# An antibody Fv against a RING-type protein

The surface covered by this antibody Fv was a short helix, its neighboring loops and a nearby strand on a RING-type domain-containing protein from Dreissena polymorpha.

Target sequence: MVMERNQQPPVQRFRAPGNLPALSSSLLCLTCKQRPSIMLLLPCSHLAVCDQCARTTELCPRCTRPVMCIIRTVIL

Starting Fv: VH: QVQLVESGAEVKKPGSSVKVSCKASGGSFSDSLFSWVRQAPGRGLEWMGRFIPKADDANYAQNFPGRVTITADKSTSTVYMELRSLTSDDTAVYYCARRELNTHSEVWGQGTMVTVSS VL: AIRMTQSPSTLSASVGDRVTITCRASQTIEEYLAWYQQKPGKAPKLLIYDADTLESGVPSRFSGSGSGTEFTLTISSLQPDDFATYYCQQKNVNLPRTFGQGTRLEIK

Computed backbone of the complex, before any changes:
Amino acid sequence: MVMERNQQPPVQRFRAPGNLPALSSSLLCLTCKQRPSIMLLLPCSHLAVCDQCARTTELCPRCTRPVMCIIRTVIL
Amino acid sequence: QVQLVESGAEVKKPGSSVKVSCKASGGSFSDSLFSWVRQAPGRGLEWMGRFIPKADDANYAQNFPGRVTITADKSTSTVYMELRSLTSDDTAVYYCARRELNTHSEVWGQGTMVTVSS
Amino acid sequence: AIRMTQSPSTLSASVGDRVTITCRASQTIEEYLAWYQQKPGKAPKLLIYDADTLESGVPSRFSGSGSGTEFTLTISSLQPDDFATYYCQQKNVNLPRTFGQGTRLEIK
């Protein structure tokens, strides 16, 4: 398990590098396409959903395997 | 409109099995999560397990070791729960519930009364 | 295994009262908690998901709060229609979807 990012969303009060680049579609949540994929899905090991979509994620949106555990990661 | 209709009430003898059906209409059957929940008379809700048709995957509560099987028939949009080795402690109303994947909204069946008596 | 403990088991209150029901998880479930209302002879009805988010059509007098292991359901001004039994359920995918024992709310 890598370091957990603080629980606040990436908004203005979250200090990110000065001018954030637009995330590529391959880095965005596969369910909503809006927020970063920061949640690791096990056992498939895909980093595929944002923290909000993880709340309803039962199957990996990439490979459709059942999810048994979800681990928050930190994106640097 | 999404609806769930469960099979009719059953009276069973100890040691036998029961198989309750839950017919779904509306929405996408394969894009759903089905849960089975029971409630003994005057008692609380007890989660039994869930089934996801898209993945053909079942997961069960640990307090029914080896006694529960949840299956589906996609051609009839029906989910089944079989409970084996019945005792009088299994007398309960058995509910199915349905949630579309990636949402929170739920629909519940009307419940099936299963009575286990000698 | 995860245990969900509700308190009180039974609560008597008058119309217009503010009532609070608590749910305690034996280990953290983050915010993955749902509240259900069940009336006699009926299936449970989802009220709140993600600890604090009202399901569509649920009156605004209902609210939820909490995270981790401690959660509350509050009815700000009790109405006659609120007579029911209330259950919490943990919904974290990592754990069994266990219900609390229930809280029966009686209206005088």

Binder residues carry HC or LC for the heavy or light chain, and residues without a prefix belong to the target. Numbering is sequential along each chain. The structures and binding effects, however plausible, were computed rather than measured.

In the starting model, R55 on the helix formed salt bridges with LC E31 and LC D50. In the following loop, E58 paired with HC R99 and LC R97, while L59 lay against CDR-H2. CDR-L3 met the strand at I70. Each candidate was built from and compared with the template, meaning the best design so far.

## The helix and the neighboring strand

Against the target, LC Y32W in CDR-L1 made for a better predicted binder. The tyrosine had rested on R55, whereas tryptophan also reached A54 and I70, and LC E30 gained a salt bridge with R72. The larger ring probably helped by spanning helix and strand. This candidate became the template.

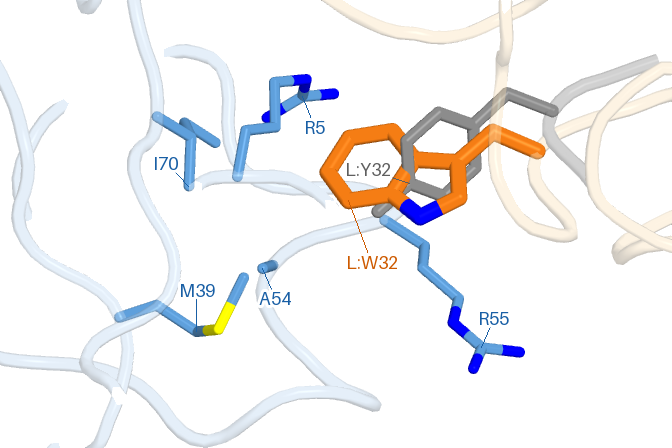
LC Y32W near A54, R55 and I70, with the old side chain gray, the new one orange and target residues blue. Throughout, dashed lines are the polar contacts of just the one model drawn; a bond that most other predictions lack is treated as absent in the text.

Together, HC L101K and HC T103R in CDR-H3 and LC N94G in CDR-L3 had a roughly neutral influence on predicted binding. The lysine gave up leucine's contacts with E58 and L59, and HC 103 still only grazed T56. Glycine lost asparagine's contact with C69 and its hydrogen bond to the I70 backbone. The binder shifted, and HC R99 settled against T56, perhaps compensating. The template was kept.

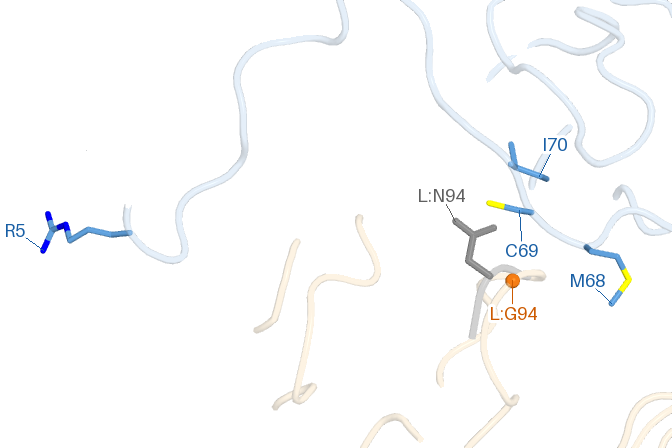
LC N94G beside M68, C69 and I70.

With HC R50K, HC I52T, HC L101V and LC V93A, predicted binding went down sharply. HC R50 had lain at the edge of E58 and M68, while the other three had covered E58, L59 and I70 between them. No reliable placement emerged for this candidate, so its contacts were unknown. Shrinking several nonpolar side chains at once may have removed too much packing, and the set was dropped.

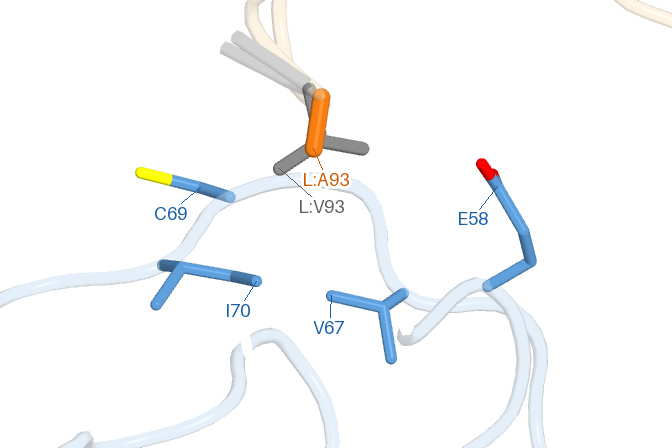
LC V93A, laid onto the earlier design's pose, near E58, V67 and I70.

The modelled interface after HC T103S, HC S105T, LC N92I and LC N94S was plausibly more stable. The two HC positions stayed peripheral. In CDR-L3, isoleucine reached P10 where asparagine had lacked a steady partner, and serine lay against M68 in place of the old C69 and I70 contacts. As the binder shifted, E58 gained a salt bridge from HC R50 and packing from LC V93, while HC A55 left P66 and HC L101 left L59. Better enclosure of E58 may have helped, though no single substitution could be credited. All four entered the template.

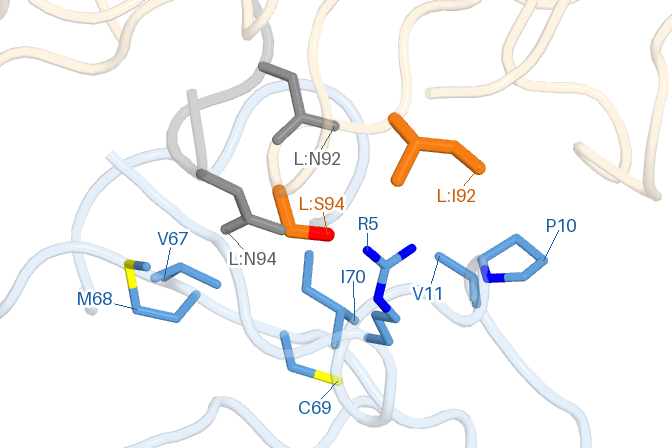
LC N94S and LC N92I near P10, M68, C69 and I70.

LC V93A alone made for a worse predicted binder. Valine had nestled among T56, T57, E58 and I70, but alanine only brushed the last three, and the bridge from HC R50 to E58 disappeared. Valine's branched side chain apparently filled a space that a methyl group could not, and it was retained.

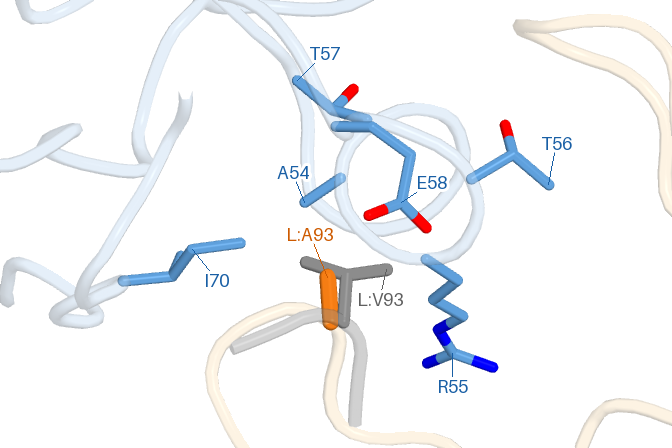
LC V93A among T56, T57, E58 and I70.

## The charged patch around R55 and R72

Combining HC S103R, HC T105S and LC E30D had little influence on computed binding. Neither HC position gained a partner. The shorter acid at LC 30 kept the R72 salt bridge, while losing both its packing on V11 and its closeness to the like-charged D51. Those effects may have cancelled, and the template stood.

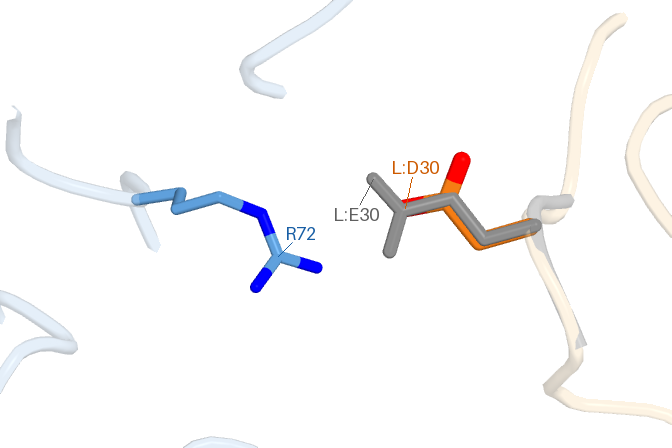
LC E30D beside R72, with the old binder laid onto the new pose.

After HC I52R, HC N102G, LC D50A and LC V93L, expected binding fell steeply. The original residues had touched, respectively, E58 and L59, T31, R55, and the area around T57 and I70. The candidate could not be placed with confidence and was discarded. Alanine removed an acid that had paired with R55, and arginine or leucine may have crowded their sites, but these causes could not be separated.

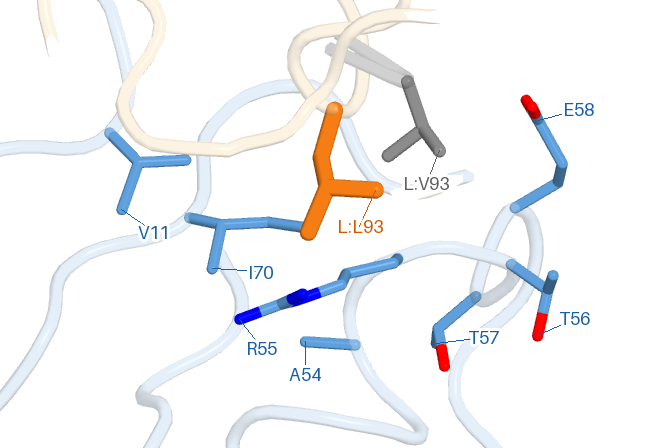
LC V93L, laid onto the earlier design's pose, near T56, T57, E58 and I70.

With HC I52V, LC E31R and LC W32N, the predicted interface was plausibly more stable. Valine kept L59 but no longer reached E58. Arginine lay against R55, putting a like charge where a salt bridge had been, and asparagine kept R55 while giving up tryptophan's contacts with V11, A54 and I70. The binder shifted, but the contacts did not explain the gain. All three substitutions were carried forward.

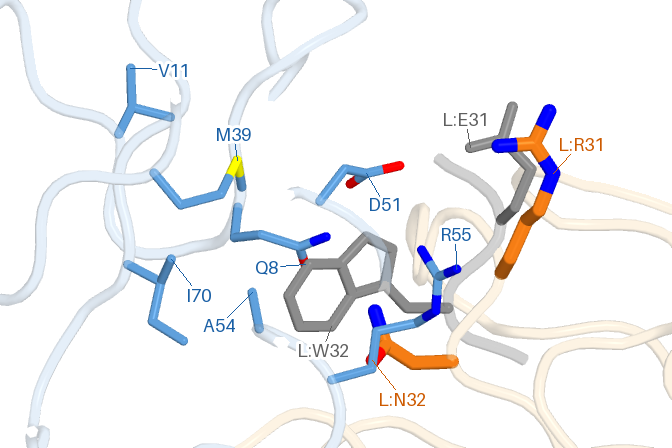
LC W32N and LC E31R near V11, D51, A54, R55 and I70.

HC D57A, LC E30D and LC N32D made for a much worse binder in the prediction. Alanine lost most of the contact with P66. LC D30 paired with R55 rather than R72, and LC D32 also bridged to R55, while the established bridge from LC D50 broke. HC R99 left T56 as LC V93 reached it. The new acids may have competed for one arginine at the expense of existing pairs. The template was unchanged.

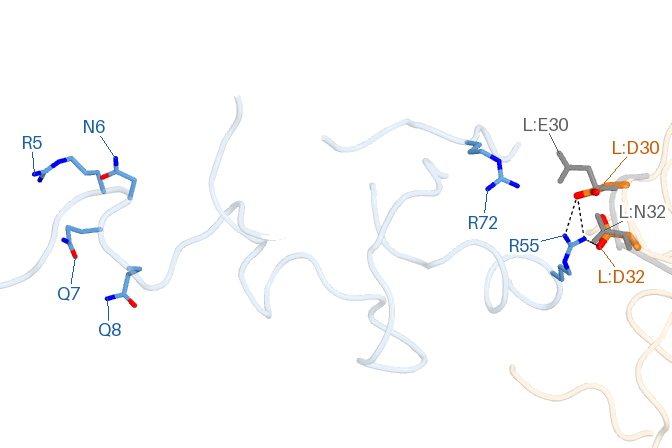
LC E30D and LC N32D near R55 and R72.

## The heavy-chain loops and CDR-L1

Reversing an earlier substitution with HC V52I had an essentially neutral influence on modelled binding. Isoleucine kept L59 and regained E58, so either branched nonpolar residue seemed adequate here. This suggested that the previous gain had owed more to the CDR-L1 pair. Valine stayed.

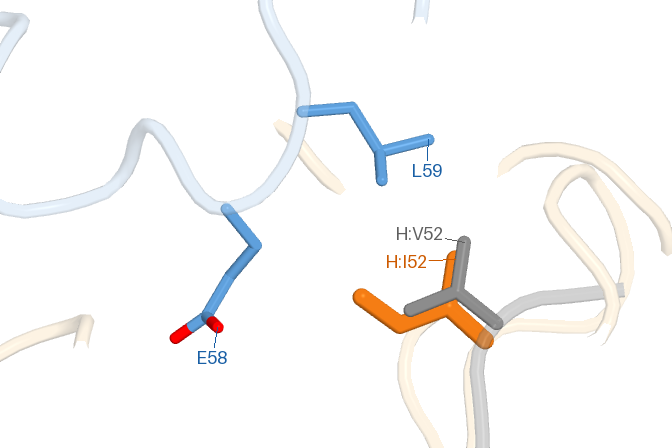
HC V52I beside E58 and L59.

With HC S103A, predicted binding stayed about where it was. Serine and alanine both merely skimmed T56, as threonine and arginine had, so this side chain probably contributed little. The template kept serine.

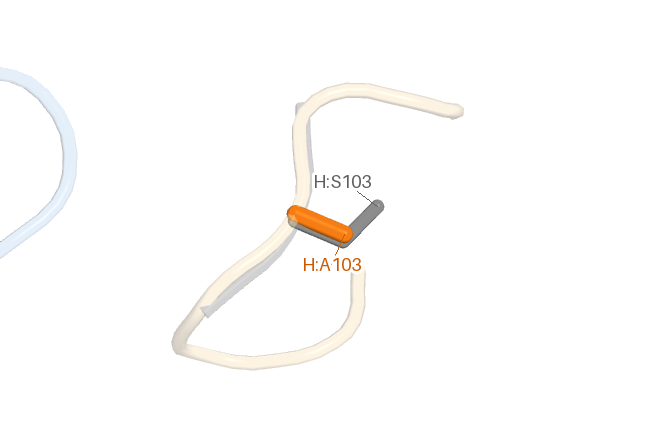
HC S103A, with no target residue close enough to be drawn.

The computed interface after LC N32R was plausibly less stable. Like asparagine, arginine rested on R55, but it added positive charge where LC R31 already sat close by, and the binder moved. Repulsion was a likely cause, although the favorable candidate containing LC E31R showed that like charges were not always prohibitive. Asparagine remained.

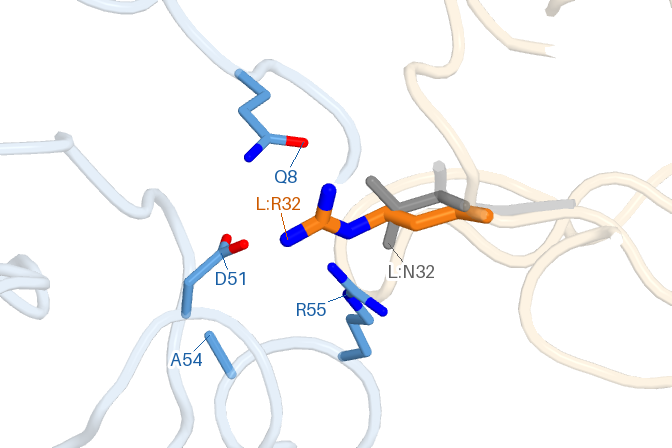
LC N32R near D51, A54 and R55.

HC N102D, LC T28S and LC I29F made for a binder of much the same predicted strength. Aspartate, similar in shape to asparagine, preserved the contact with T31. Neither LC position engaged the target steadily before or after, which fitted the outcome. None was adopted.

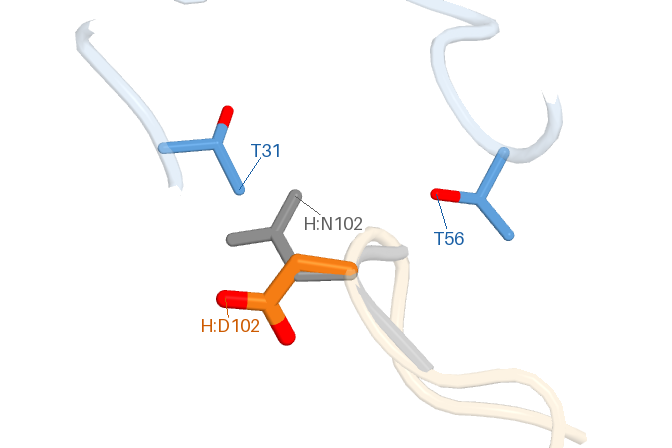
HC N102D near T31 and T56.

## The E58 loop and its flanks

Together, HC L101I, HC N102D, LC I92V and LC R97S strongly disfavored predicted binding. In the template, HC L101 had made only glancing contacts, HC N102 had touched T31, LC I92 no longer had a steady partner, and LC R97 had bridged to E58. The candidate gave no dependable structure of the complex and was rejected. Since HC N102D had been tolerated in another combination, losing the arginine was the leading suspect, though it was never tested alone.

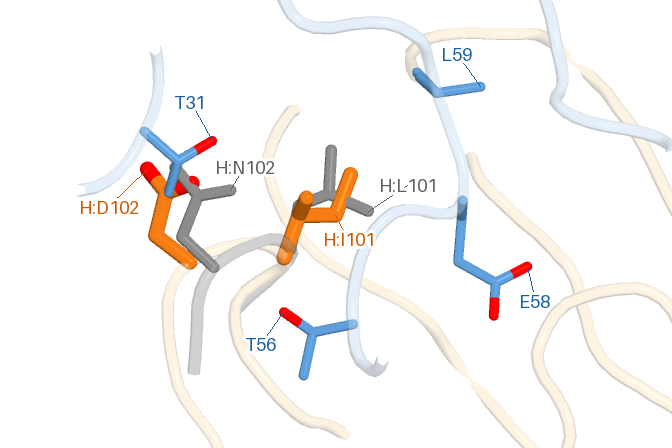
HC L101I and HC N102D, laid onto the earlier design's pose, near T31, T56, E58 and L59.

With HC N102H, LC E30D and LC N32W, modelled binding went down. Histidine kept T31, and aspartate kept R72 but approached the negative D51. Tryptophan added A54 to the R55 contact without recovering I70, and HC H104 reached R55. Repulsion from D51 may have outweighed the extra packing, or tryptophan may have suited the earlier surroundings better. The template was retained.

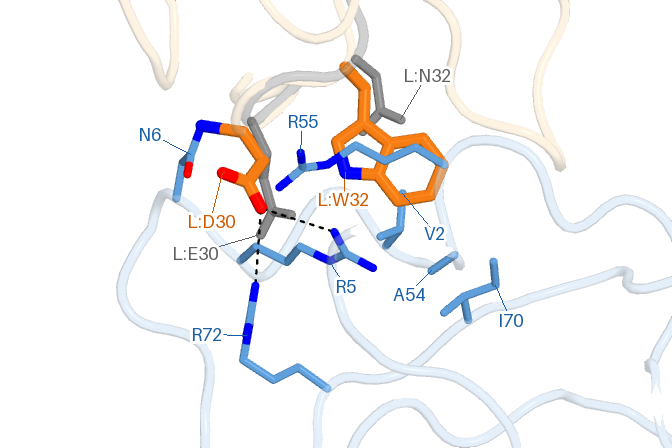
LC N32W and LC E30D near A54, R55, I70 and R72.

The predicted interface after HC K54R was plausibly as stable as before. Both side chains lay against L59 without forming a salt bridge, suggesting that their long carbon stems served equally well. Lysine was kept.

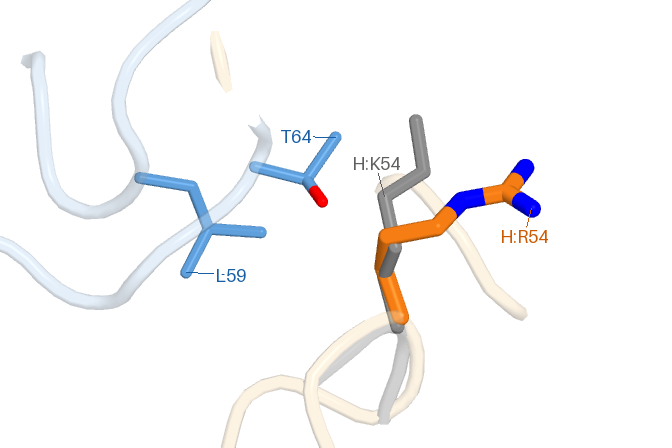
HC K54R near L59 and T64.

## The whole interface

The best design was the template established by HC I52V, LC E31R and LC W32N, and it was predicted to bind far better than the starting Fv. Overall, it carried HC I52V, HC T103S, HC S105T, LC E31R, LC Y32N, LC N92I and LC N94S.

Final Fv: VH: QVQLVESGAEVKKPGSSVKVSCKASGGSFSDSLFSWVRQAPGRGLEWMGRFVPKADDANYAQNFPGRVTITADKSTSTVYMELRSLTSDDTAVYYCARRELNSHTEVWGQGTMVTVSS VL: AIRMTQSPSTLSASVGDRVTITCRASQTIERNLAWYQQKPGKAPKLLIYDADTLESGVPSRFSGSGSGTEFTLTISSLQPDDFATYYCQQKIVSLPRTFGQGTRLEIK

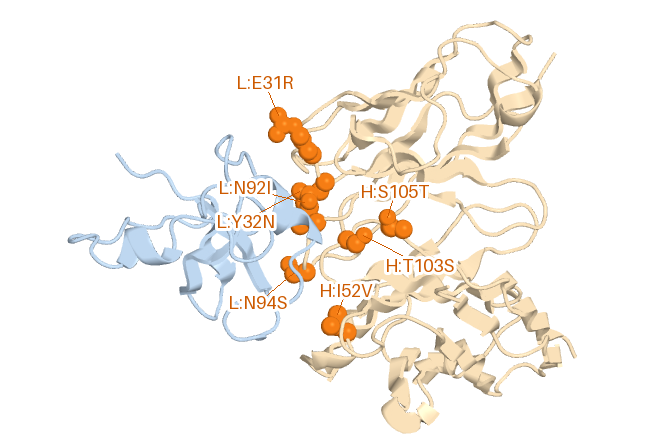
The final complex, with the target pale blue, the binder pale orange and side chains that differ from the start as orange spheres.

The predictions favored surrounding E58 with positive side chains at HC R50, HC R99 and LC R97, supported by packing from HC L33 and LC V93. That valine had direct evidence behind it, since alanine alone did worse. They also favored acids at LC 50 for R55 and at LC 30 for R72, with valine or isoleucine at HC 52 against L59. In the best model, LC R31 and a neutral LC N32 lay on R55, and LC S94 hydrogen-bonded to the M68 backbone. HC 103 was permissive, and HC 54 accepted lysine or arginine.

The predictions argued against arginine at LC 32 and, less directly, against crowding acids around R55 or stripping away the charged partners of R55 and E58. Additional contacts alone did not ensure a better predicted binder.